The target is a SnoaL-like domain-containing protein from Actinomycetes. Its binding site combines a helical surface with neighboring loops and part of a strand, and the binder is a 119-residue nanobody. All structures and binding outcomes described here are computed predictions, not measurements.

Target sequence: MPRTPQAVFADHGNRLGTGNLDLISQNYTEDAVLITPEGVLRGRQGVKDGIGRLLADLPDADWQLTPQFAGNVLFLQWTATSATHQATDGVDTFVFRDGLISAQTVRYTLTPRTA

Starting nanobody sequence: EVQLVESGGGVVQPGGSLRLSCAASGFTGRMLGAYWYRQAAGIERELIASIASRGRTYYVDSVKGRFTISRDNSENTMYLQMNSLRAEDTGLYYCAAIIIKNGRLEKYWGQGTLVTVSS

This is the structural model for those sequences.
């Protein structure tokens, strides 16, 4: 009945492409946590704050993703290159519950794009 | 309505300095990313500098070391300090910003301010 982690992750990618933070946050549980090196962001509002920052840091980026699923957990390696900045060391963990994202860690280093 | 308003353009001698400002209004919160573009006559608008949400900057080679992008910590104003200006820096300077409006990330543009570098 609930969506698989793979289906949720695919939909998450589609929603990220819209830039619609309200739509993006609706893929998360109401009590979800987004954990970053700078701290823990809680609830759907916390998700919007953190994802908003990520998308603004790397607008219209060219992404490369390497997912590894284990049950209700996803380990995601990623790179992203925008016109001005890049992240070559992106790593996320996602935890899924009942067809939604209940927890996510995200870590990347934002560096200027080399000319 | 979201508005970005540039100011500080004008006529300056080669080797001189100008400071451009871009004030953003019409939204709640802060600009998440900010940009300066330049358009010389007969040339496509080009990105010259940007500042990311956490303060990391980017510059094209032609302005690196001469121009500095910055923003006010508590305000929705960004700046471009232009030093050692050259004739080839003449053009319309546009600010742009990424802003959350109605739950969406959108890019907004200012009207442009003219910089003329002439002897």
């Amino acid at each position: 009945m609930p969506r698989t982690p793979q289906a949720v992750f695919a939909d998450h990618g589609n929603r990220l492409g819209t830039g619609n933070l309200d739509l993006i946050s609706q893929n998360y549980t109401e009590d979800a946590v987004l954990i970053t090196p700078e701290g823990v962001l809680r609830g759907r509002q916390g998700v919007k704050d953190g994802i908003g920052r990520l998308l603004a840091d790397l607008p219209d980026a060219d992404w490369q993703l390497t997912p590894q699923f284990a049950g209700n957990v996803l380990f995601l390696q990623w790179t992203a290159t925008s016109a001005t900045h890049q992240a070559t060391d992106g790593v996320d963990t996602f935890v899924f519950r009942d067809g939604l994202i209940s927890a996510q860690t995200v870590r990347y280093t934002l560096t200027p794009r080399t000319a | 309505e979201v508005q970005l308003v540039e100011s500080g353009g004008g006529v300056v001698q080669p080797g001189g300095s100008l400071r451009l400002s871009c004030a953003a209004s019409g939204f709640t919160g802060r600009m998440l990313g900010a940009y300066w573009y330049r358009q010389a006559a007969g040339i496509e608008r080009e990105l010259i500098a940007s500042i990311a949400s956490r303060g990391r900057t980017y510059y094209v080679d032609s302005v690196k070391g001469r121009f500095t992008i910055s923003r006010d910590n508590s305000e929705n104003t960004m700046y471009l300090q232009m030093n050692s200006l050259r004739a080839e820096d003449t053009g319309l300077y546009y600010c742009a910003a990424i802003i959350i409006k109605n739950g969406r990330l959108e890019k907004y543009w200012g009207q442009g301010t003219l910089v003329t570098v002439s002897s």

Numbering runs sequentially along each chain and does not follow an antibody scheme. In the starting design, the binder's CDR3 loop forms backbone hydrogen bonds from Gly103 to target Leu21 and from Leu105 to target Gly19, while Ile98, Ile100 and Leu105 supply hydrophobic packing. In CDR1, Leu32 rests on target Ala56. In CDR2, Ser53 hydrogen-bonds to target Asp57, Arg56 reaches target His85 and Leu110, and Tyr58 lies against target Thr84. Every mutation is made in the binder, on the running best, which is initially the starting design.

Following Y58R and R104Y, the binder–target complex shows impaired predicted binding. Binder Tyr58 originally meets target Thr84, and binder Arg104 meets target Asn20. The mutations trade an aromatic ring for a flexible cation at one position and do the reverse at the other. The mutant has no reliable modeled placement, and this pair alone cannot apportion the loss.

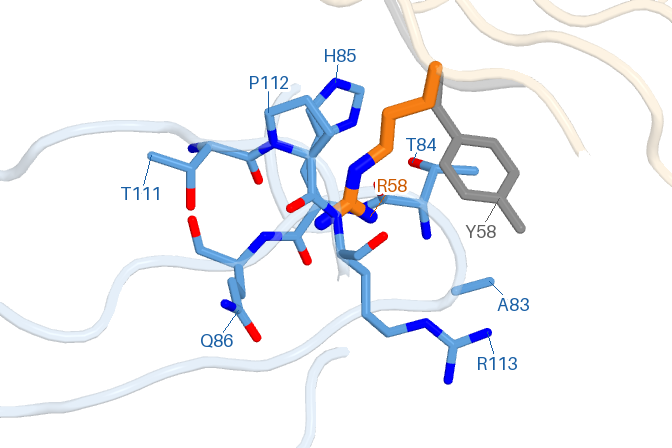
Y58R overlaid on the earlier pose near target Thr84 and Arg113, with the old side chain in gray, the new one in orange and target residues in blue. The close-ups each come from a single predicted structure, whose polar contacts are dashed; some don't hold up in repeat predictions, and the text doesn't count them.

The mutation set I98V and L105R is predicted to underperform the running best. Binder Ile98 normally covers target Ala56 and Pro59, and binder Leu105 sits against target Leu55. Shortening one side chain and charging the other plausibly suits these nonpolar partners poorly, although the mutant's own contacts are uncertain.

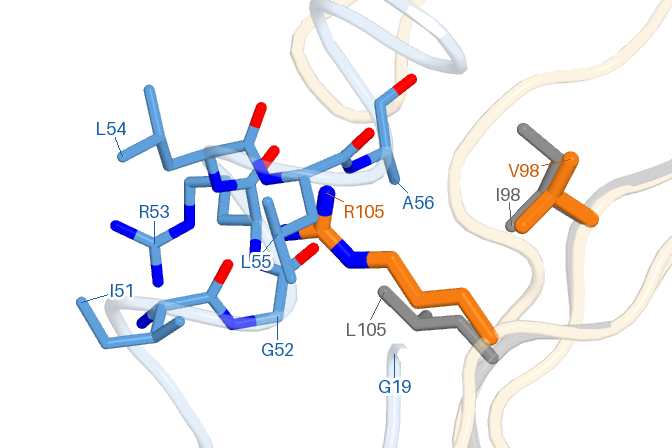
L105R and I98V overlaid on the earlier pose, with target Gly19, Leu55 and Ala56.

Against the target, the Y58R mutant is predicted to perform worse than the running best. It cannot be placed with confidence, so this mutation is harmful even without R104Y. Arginine probably makes a poor substitute for the ring against target Thr84, and it may bring positive charge near target Arg113.

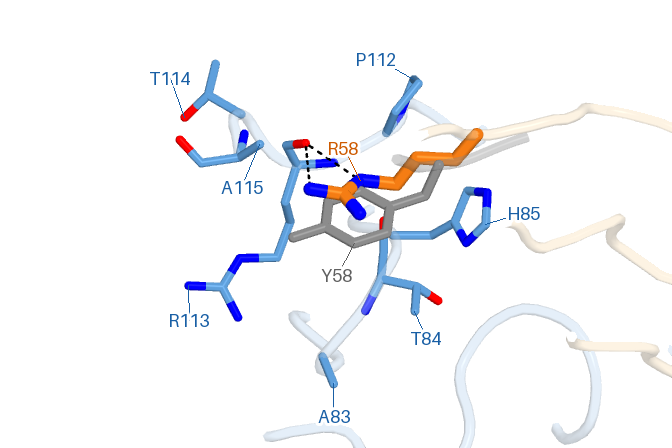
Y58R beside target Thr84, His85, Pro112 and Arg113.

Against the running best, Y35R likely loses on predicted binding. Binder Tyr35, in CDR1, only grazes target Ala56 and Pro59, yet its replacement leaves no well-defined complex. Such light contact does not explain the loss. A charge may be unwelcome beside these nonpolar residues, or the tyrosine may support the binder's own structure.

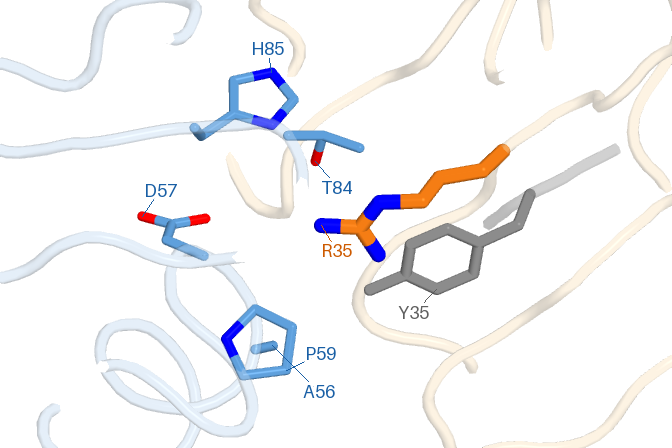
Y35R near target Ala56, Asp57 and Pro59.

What Y58H and R104Q produce is weaker predicted binding. Histidine offers a smaller, more polar ring where tyrosine meets target Thr84, and glutamine removes the positive charge beside target Asn20. The new contacts cannot be assigned reliably, and the effects of the two mutations are not separated.

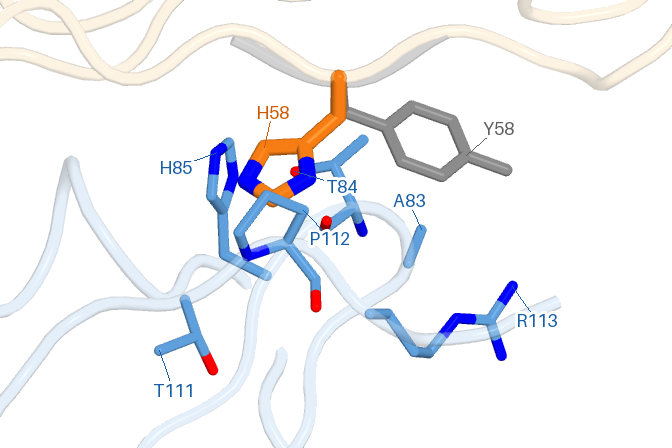
Y58H overlaid on the earlier pose, near target Thr84, His85 and Pro112.

Following I100V, the complex shows impaired binding in the prediction. Binder Ile100, in CDR3, leans on target Leu21, and valine keeps its branched, nonpolar character with one carbon fewer. In this background the mutant has no dependable pose, and the contacts do not reveal why so small a change is costly.

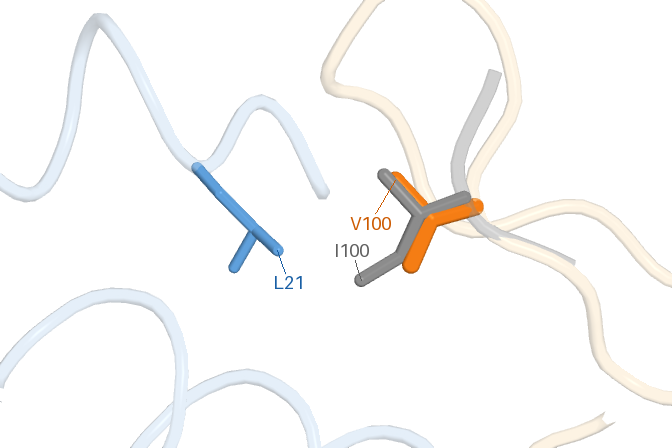
I100V next to target Leu21.

The single mutation L105T is expected to underperform the running best. Binder Leu105 pairs its backbone with target Gly19 and extends its side chain to target Leu55. Threonine is shorter, polar and branched close to the backbone, so it probably fills this space less well. The mutant's placement is unresolved.

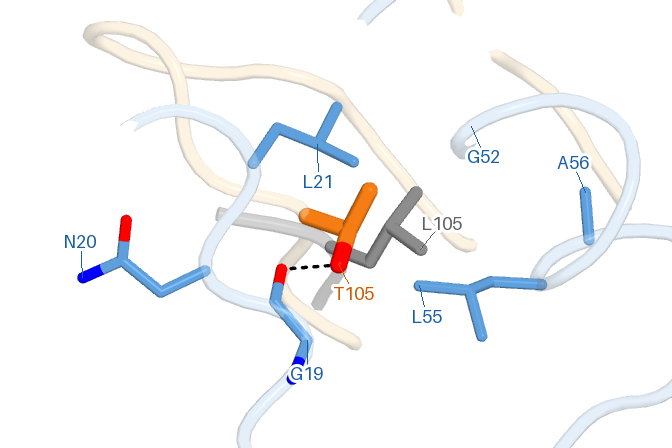
L105T among target Gly19, Leu21, Gly52 and Leu55.

Against the target, the mutant carrying R104T and L105Y is computed to perform worse than the running best. It shortens the side chain facing target Asn20 and substitutes a large ring for the leucine facing target Leu55. No trustworthy pose results. Crowding by tyrosine is one possible cause, but R104T may also contribute.

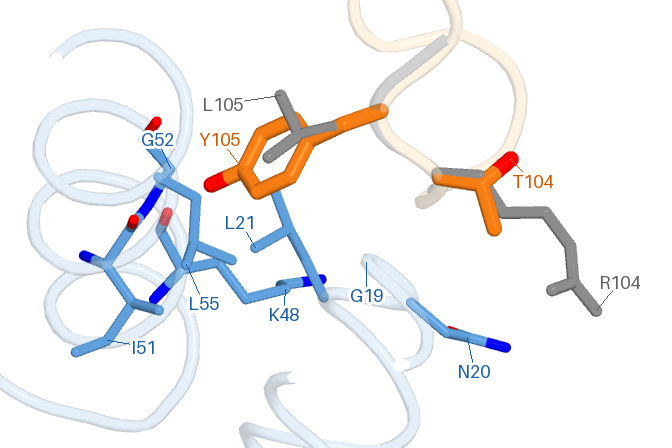
L105Y and R104T overlaid on the earlier pose, with target Gly19, Asn20, Leu21 and Leu55.

Against the running best, G33A with G55D likely wins on predicted binding, and by a wide margin. Neither binder glycine has a steady target contact. The new Ala33, in CDR1, lightly touches target Ala56, while Asp55, in CDR2, still has no steady partner. Nearby, binder Ser53 gains packing against target Arg53, and binder Arg54 no longer holds its positive charge close to that arginine.

Replacing glycines may stiffen the loops, and the aspartate may offset the positive charge of CDR2, but neither mutation can be credited alone. Both are carried forward in the new running best.

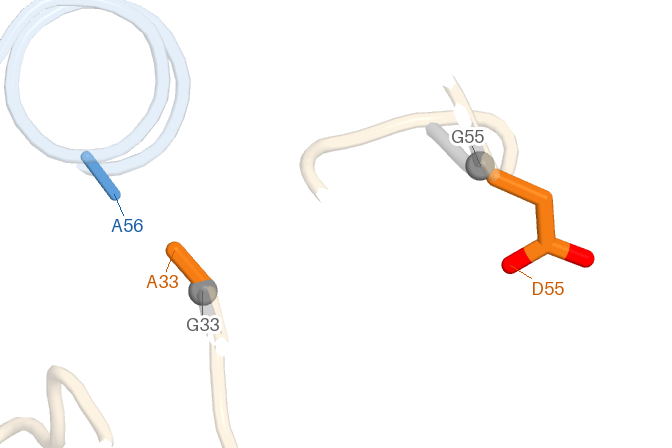
G33A and G55D, shown with target Ala56.

What I100V produces on this updated background is tighter predicted binding. Binder Val100 keeps the contact with target Leu21, while binder Leu32 gains packing against target Gly52 and binder Ala52 against target Asp57. The smaller side chain may let the other loops settle closer once Ala33 and Asp55 are present. Because the same mutation is unfavorable in the starting design, its value evidently depends on context. Val100 joins the running best.

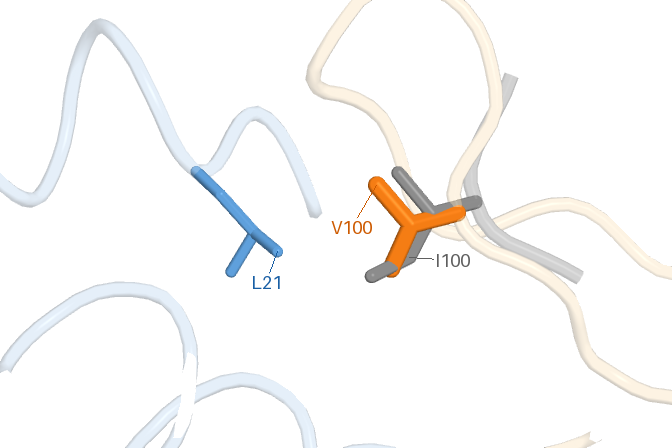
I100V beside target Leu21.

Following A33V and I98L, the complex shows severely impaired predicted binding. In the running best, binder Ala33 and Ile98 both lie against target Ala56, and the isoleucine also meets target Pro59. Enlarging one and moving the branch point of the other may spoil a close, shared fit. The mutant lacks a credible pose, and either mutation could be responsible.

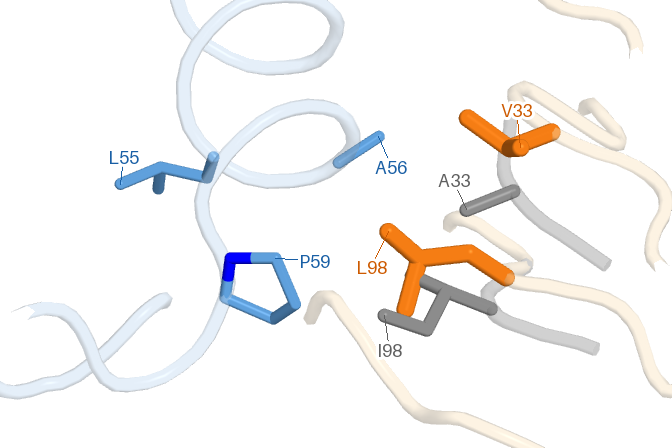
I98L and A33V around target Leu55, Ala56 and Pro59.

The mutation L105V is predicted to fall far short of the running best. Binder Leu105 here spans target Leu21, Gly52 and Leu55. Valine retains both leucine contacts and the backbone bond to target Gly19, but no longer reaches target Gly52. In CDR2, binder Ala52 also loses its contact with target Asp57, and binder Arg56 its backbone hydrogen bond to target His85. Leucine's reach therefore seems to help seat the whole binder.

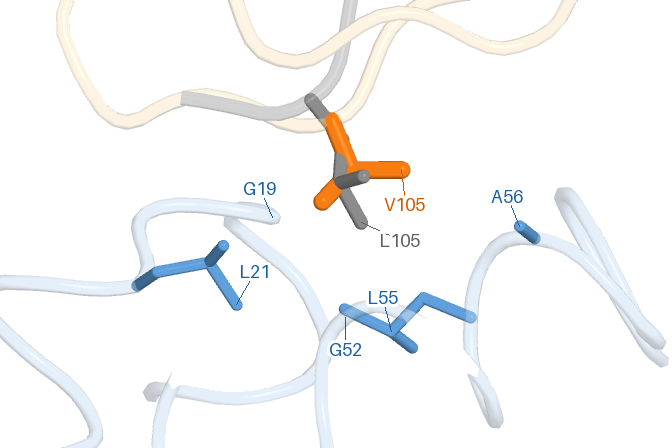
L105V with target Gly19, Leu21, Gly52 and Leu55.

Against the target, the Y58H mutant is predicted to perform far worse than the running best. The histidine lies against target Pro112 and gives up tyrosine's contact with target Thr84. Binder Arg56 gains a salt bridge to target Asp57 but loses its backbone bond to target His85, and binder Ala52 parts from target Asp57. The new charge pair apparently cannot compensate for the disturbed fit of CDR2.

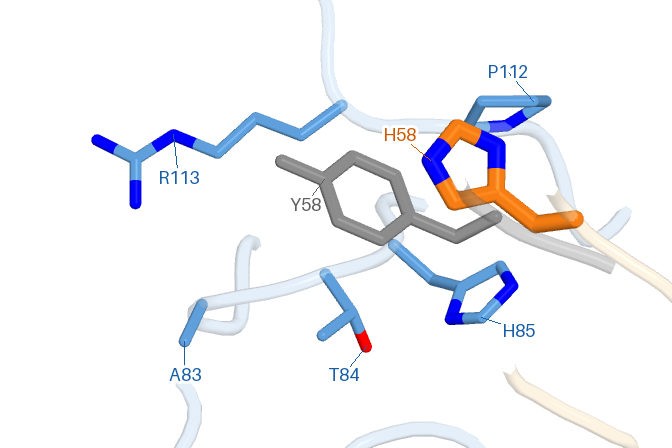
Y58H beside target Thr84, His85 and Pro112.

Against the running best, Y58H with V100L likely loses heavily on predicted binding. The mutations alter the side chains facing target Thr84 and Leu21, and the resulting complex is too uncertain to interpret. Since Y58H alone already causes a large loss, this mutant says little about leucine at binder position 100.

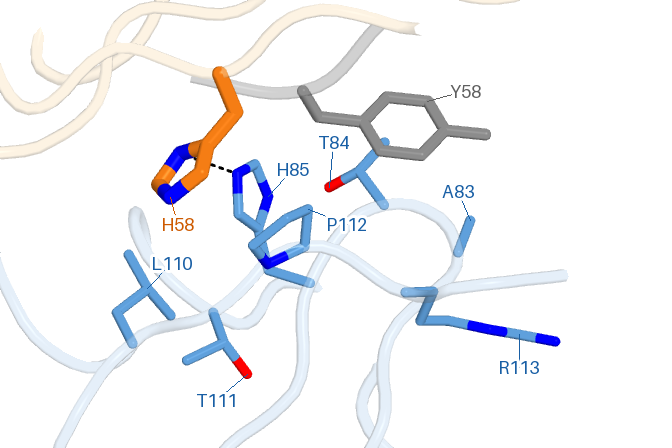
Y58H with target Thr84, His85, Leu110 and Pro112.

What R54S produces is much weaker predicted binding. Binder Arg54, in CDR2, lies along target Glu38 and forms a salt bridge with it, whereas the short, neutral serine only brushes target Asp57. Binder Tyr58 gains contact with target His85, but binder Arg56 loses its backbone bond there, and binder Ala52 again leaves target Asp57. The salt bridge plausibly helps hold the loop in position.

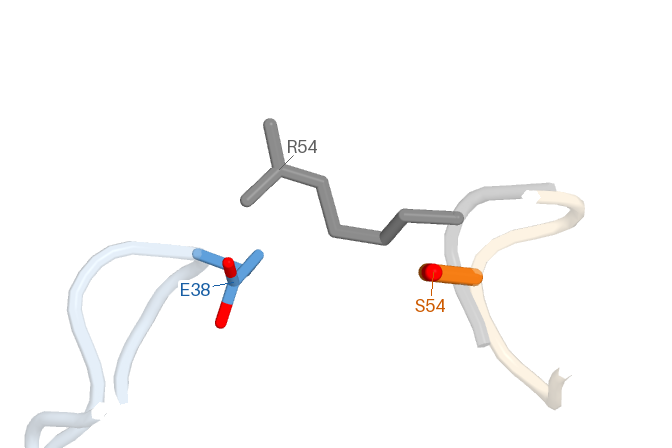
R54S near target Glu38.

Following Y58K, the complex shows greatly impaired predicted binding. A flexible, positively charged chain replaces the ring that rests on target Thr84, and no reliable arrangement emerges. Together with Y58R, this suggests that a long cation is poorly suited to this position, perhaps because target Arg113 is nearby.

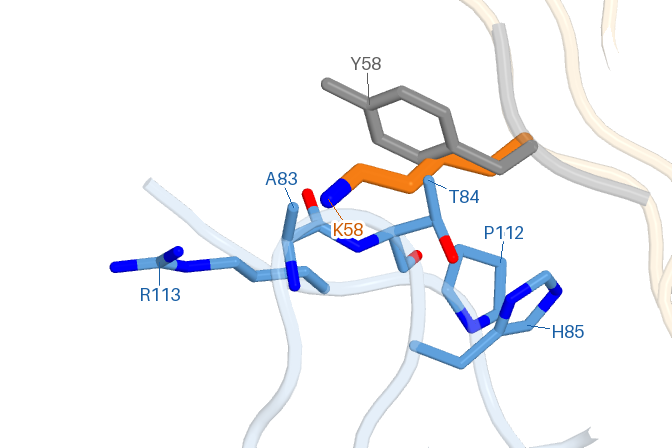
Y58K overlaid on the earlier pose, near target Thr84, Pro112 and Arg113.

The mutation set T57L and Y58S roughly matches the running best in predicted binding. Binder residue 57 only skims target His85 and Pro112, whether it is threonine or leucine. Binder Ser58 contacts target Thr84 and His85 and hydrogen-bonds to the backbone of the former, while binder Arg56 gains a hydrogen bond to the backbone of target Leu110. These polar contacts may make up for the missing ring, at least alongside T57L. Neither mutation is carried forward.

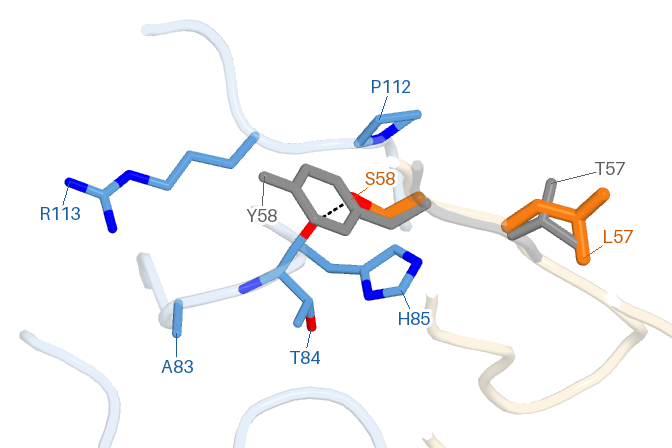
Y58S and T57L beside target Thr84, His85 and Pro112.

Against the target, the R56I mutant is predicted to perform better than the running best. Binder Ile56 preserves the backbone bond to target His85 and the contact with target Leu110, and adds packing against target His85 and Thr111. Binder Ala52 also reaches target His85, while binder Arg54 loses its packing against target Glu38 but keeps the salt bridge. A compact hydrophobic side chain appears to fit this patch better than a long, charged one, and the mutation is retained.

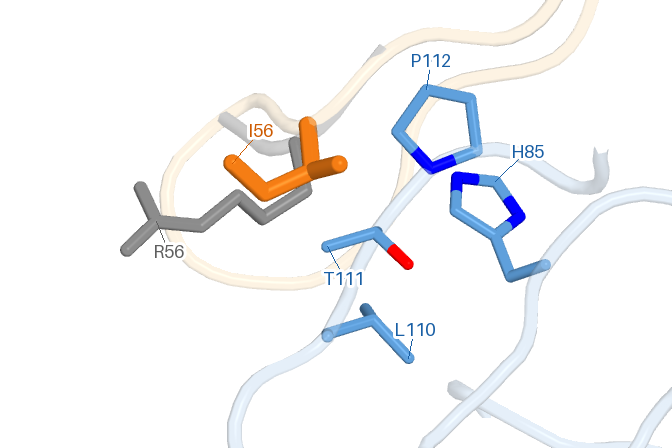
R56I among target His85, Leu110, Thr111 and Pro112.

The best design overall carries G33A, G55D, R56I and I100V. It is predicted to bind far better than the starting design, and its interface is modeled with confidence.

Final nanobody sequence: EVQLVESGGGVVQPGGSLRLSCAASGFTGRMLAAYWYRQAAGIERELIASIASRDITYYVDSVKGRFTISRDNSENTMYLQMNSLRAEDTGLYYCAAIIVKNGRLEKYWGQGTLVTVSS

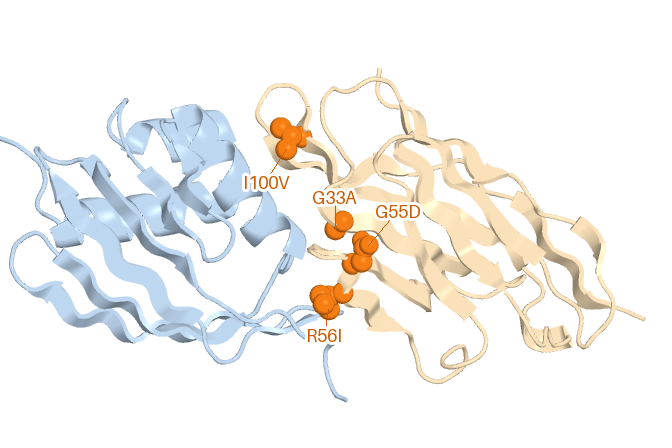
The whole final complex, with the target in pale blue, the binder in pale orange and the side chains that differ from the start as orange spheres.

The predictions favor a binder that covers the target's helical surface with closely sized nonpolar side chains. Binder Leu105 spans target Leu21, Gly52 and Leu55, while binder Leu32, Ala33 and Ile98 surround target Ala56. Backbone hydrogen bonds from binder Gly103 and Leu105 secure CDR3. Binder Ala33 and Asp55 are favored as a pair over glycines, and valine is preferred to isoleucine at binder position 100 only with that pair present.

In CDR2, the predictions favor Ser53 hydrogen-bonded to target Asp57, a positive Arg54 paired with target Glu38, and a hydrophobic Ile56 against target His85, Leu110 and Thr111. Binder position 58 does best when it keeps contact with target Thr84, through tyrosine or through serine accompanied by Leu57. The binder changes to avoid are arginine, lysine or histidine at 58, arginine at 35, serine at 54, shorter branched residues at 105, and Val33 combined with Leu98. Several large predicted losses also share a broken backbone hydrogen bond between binder residue 56 and target His85, which suggests that a new contact is worth little if it unseats this loop.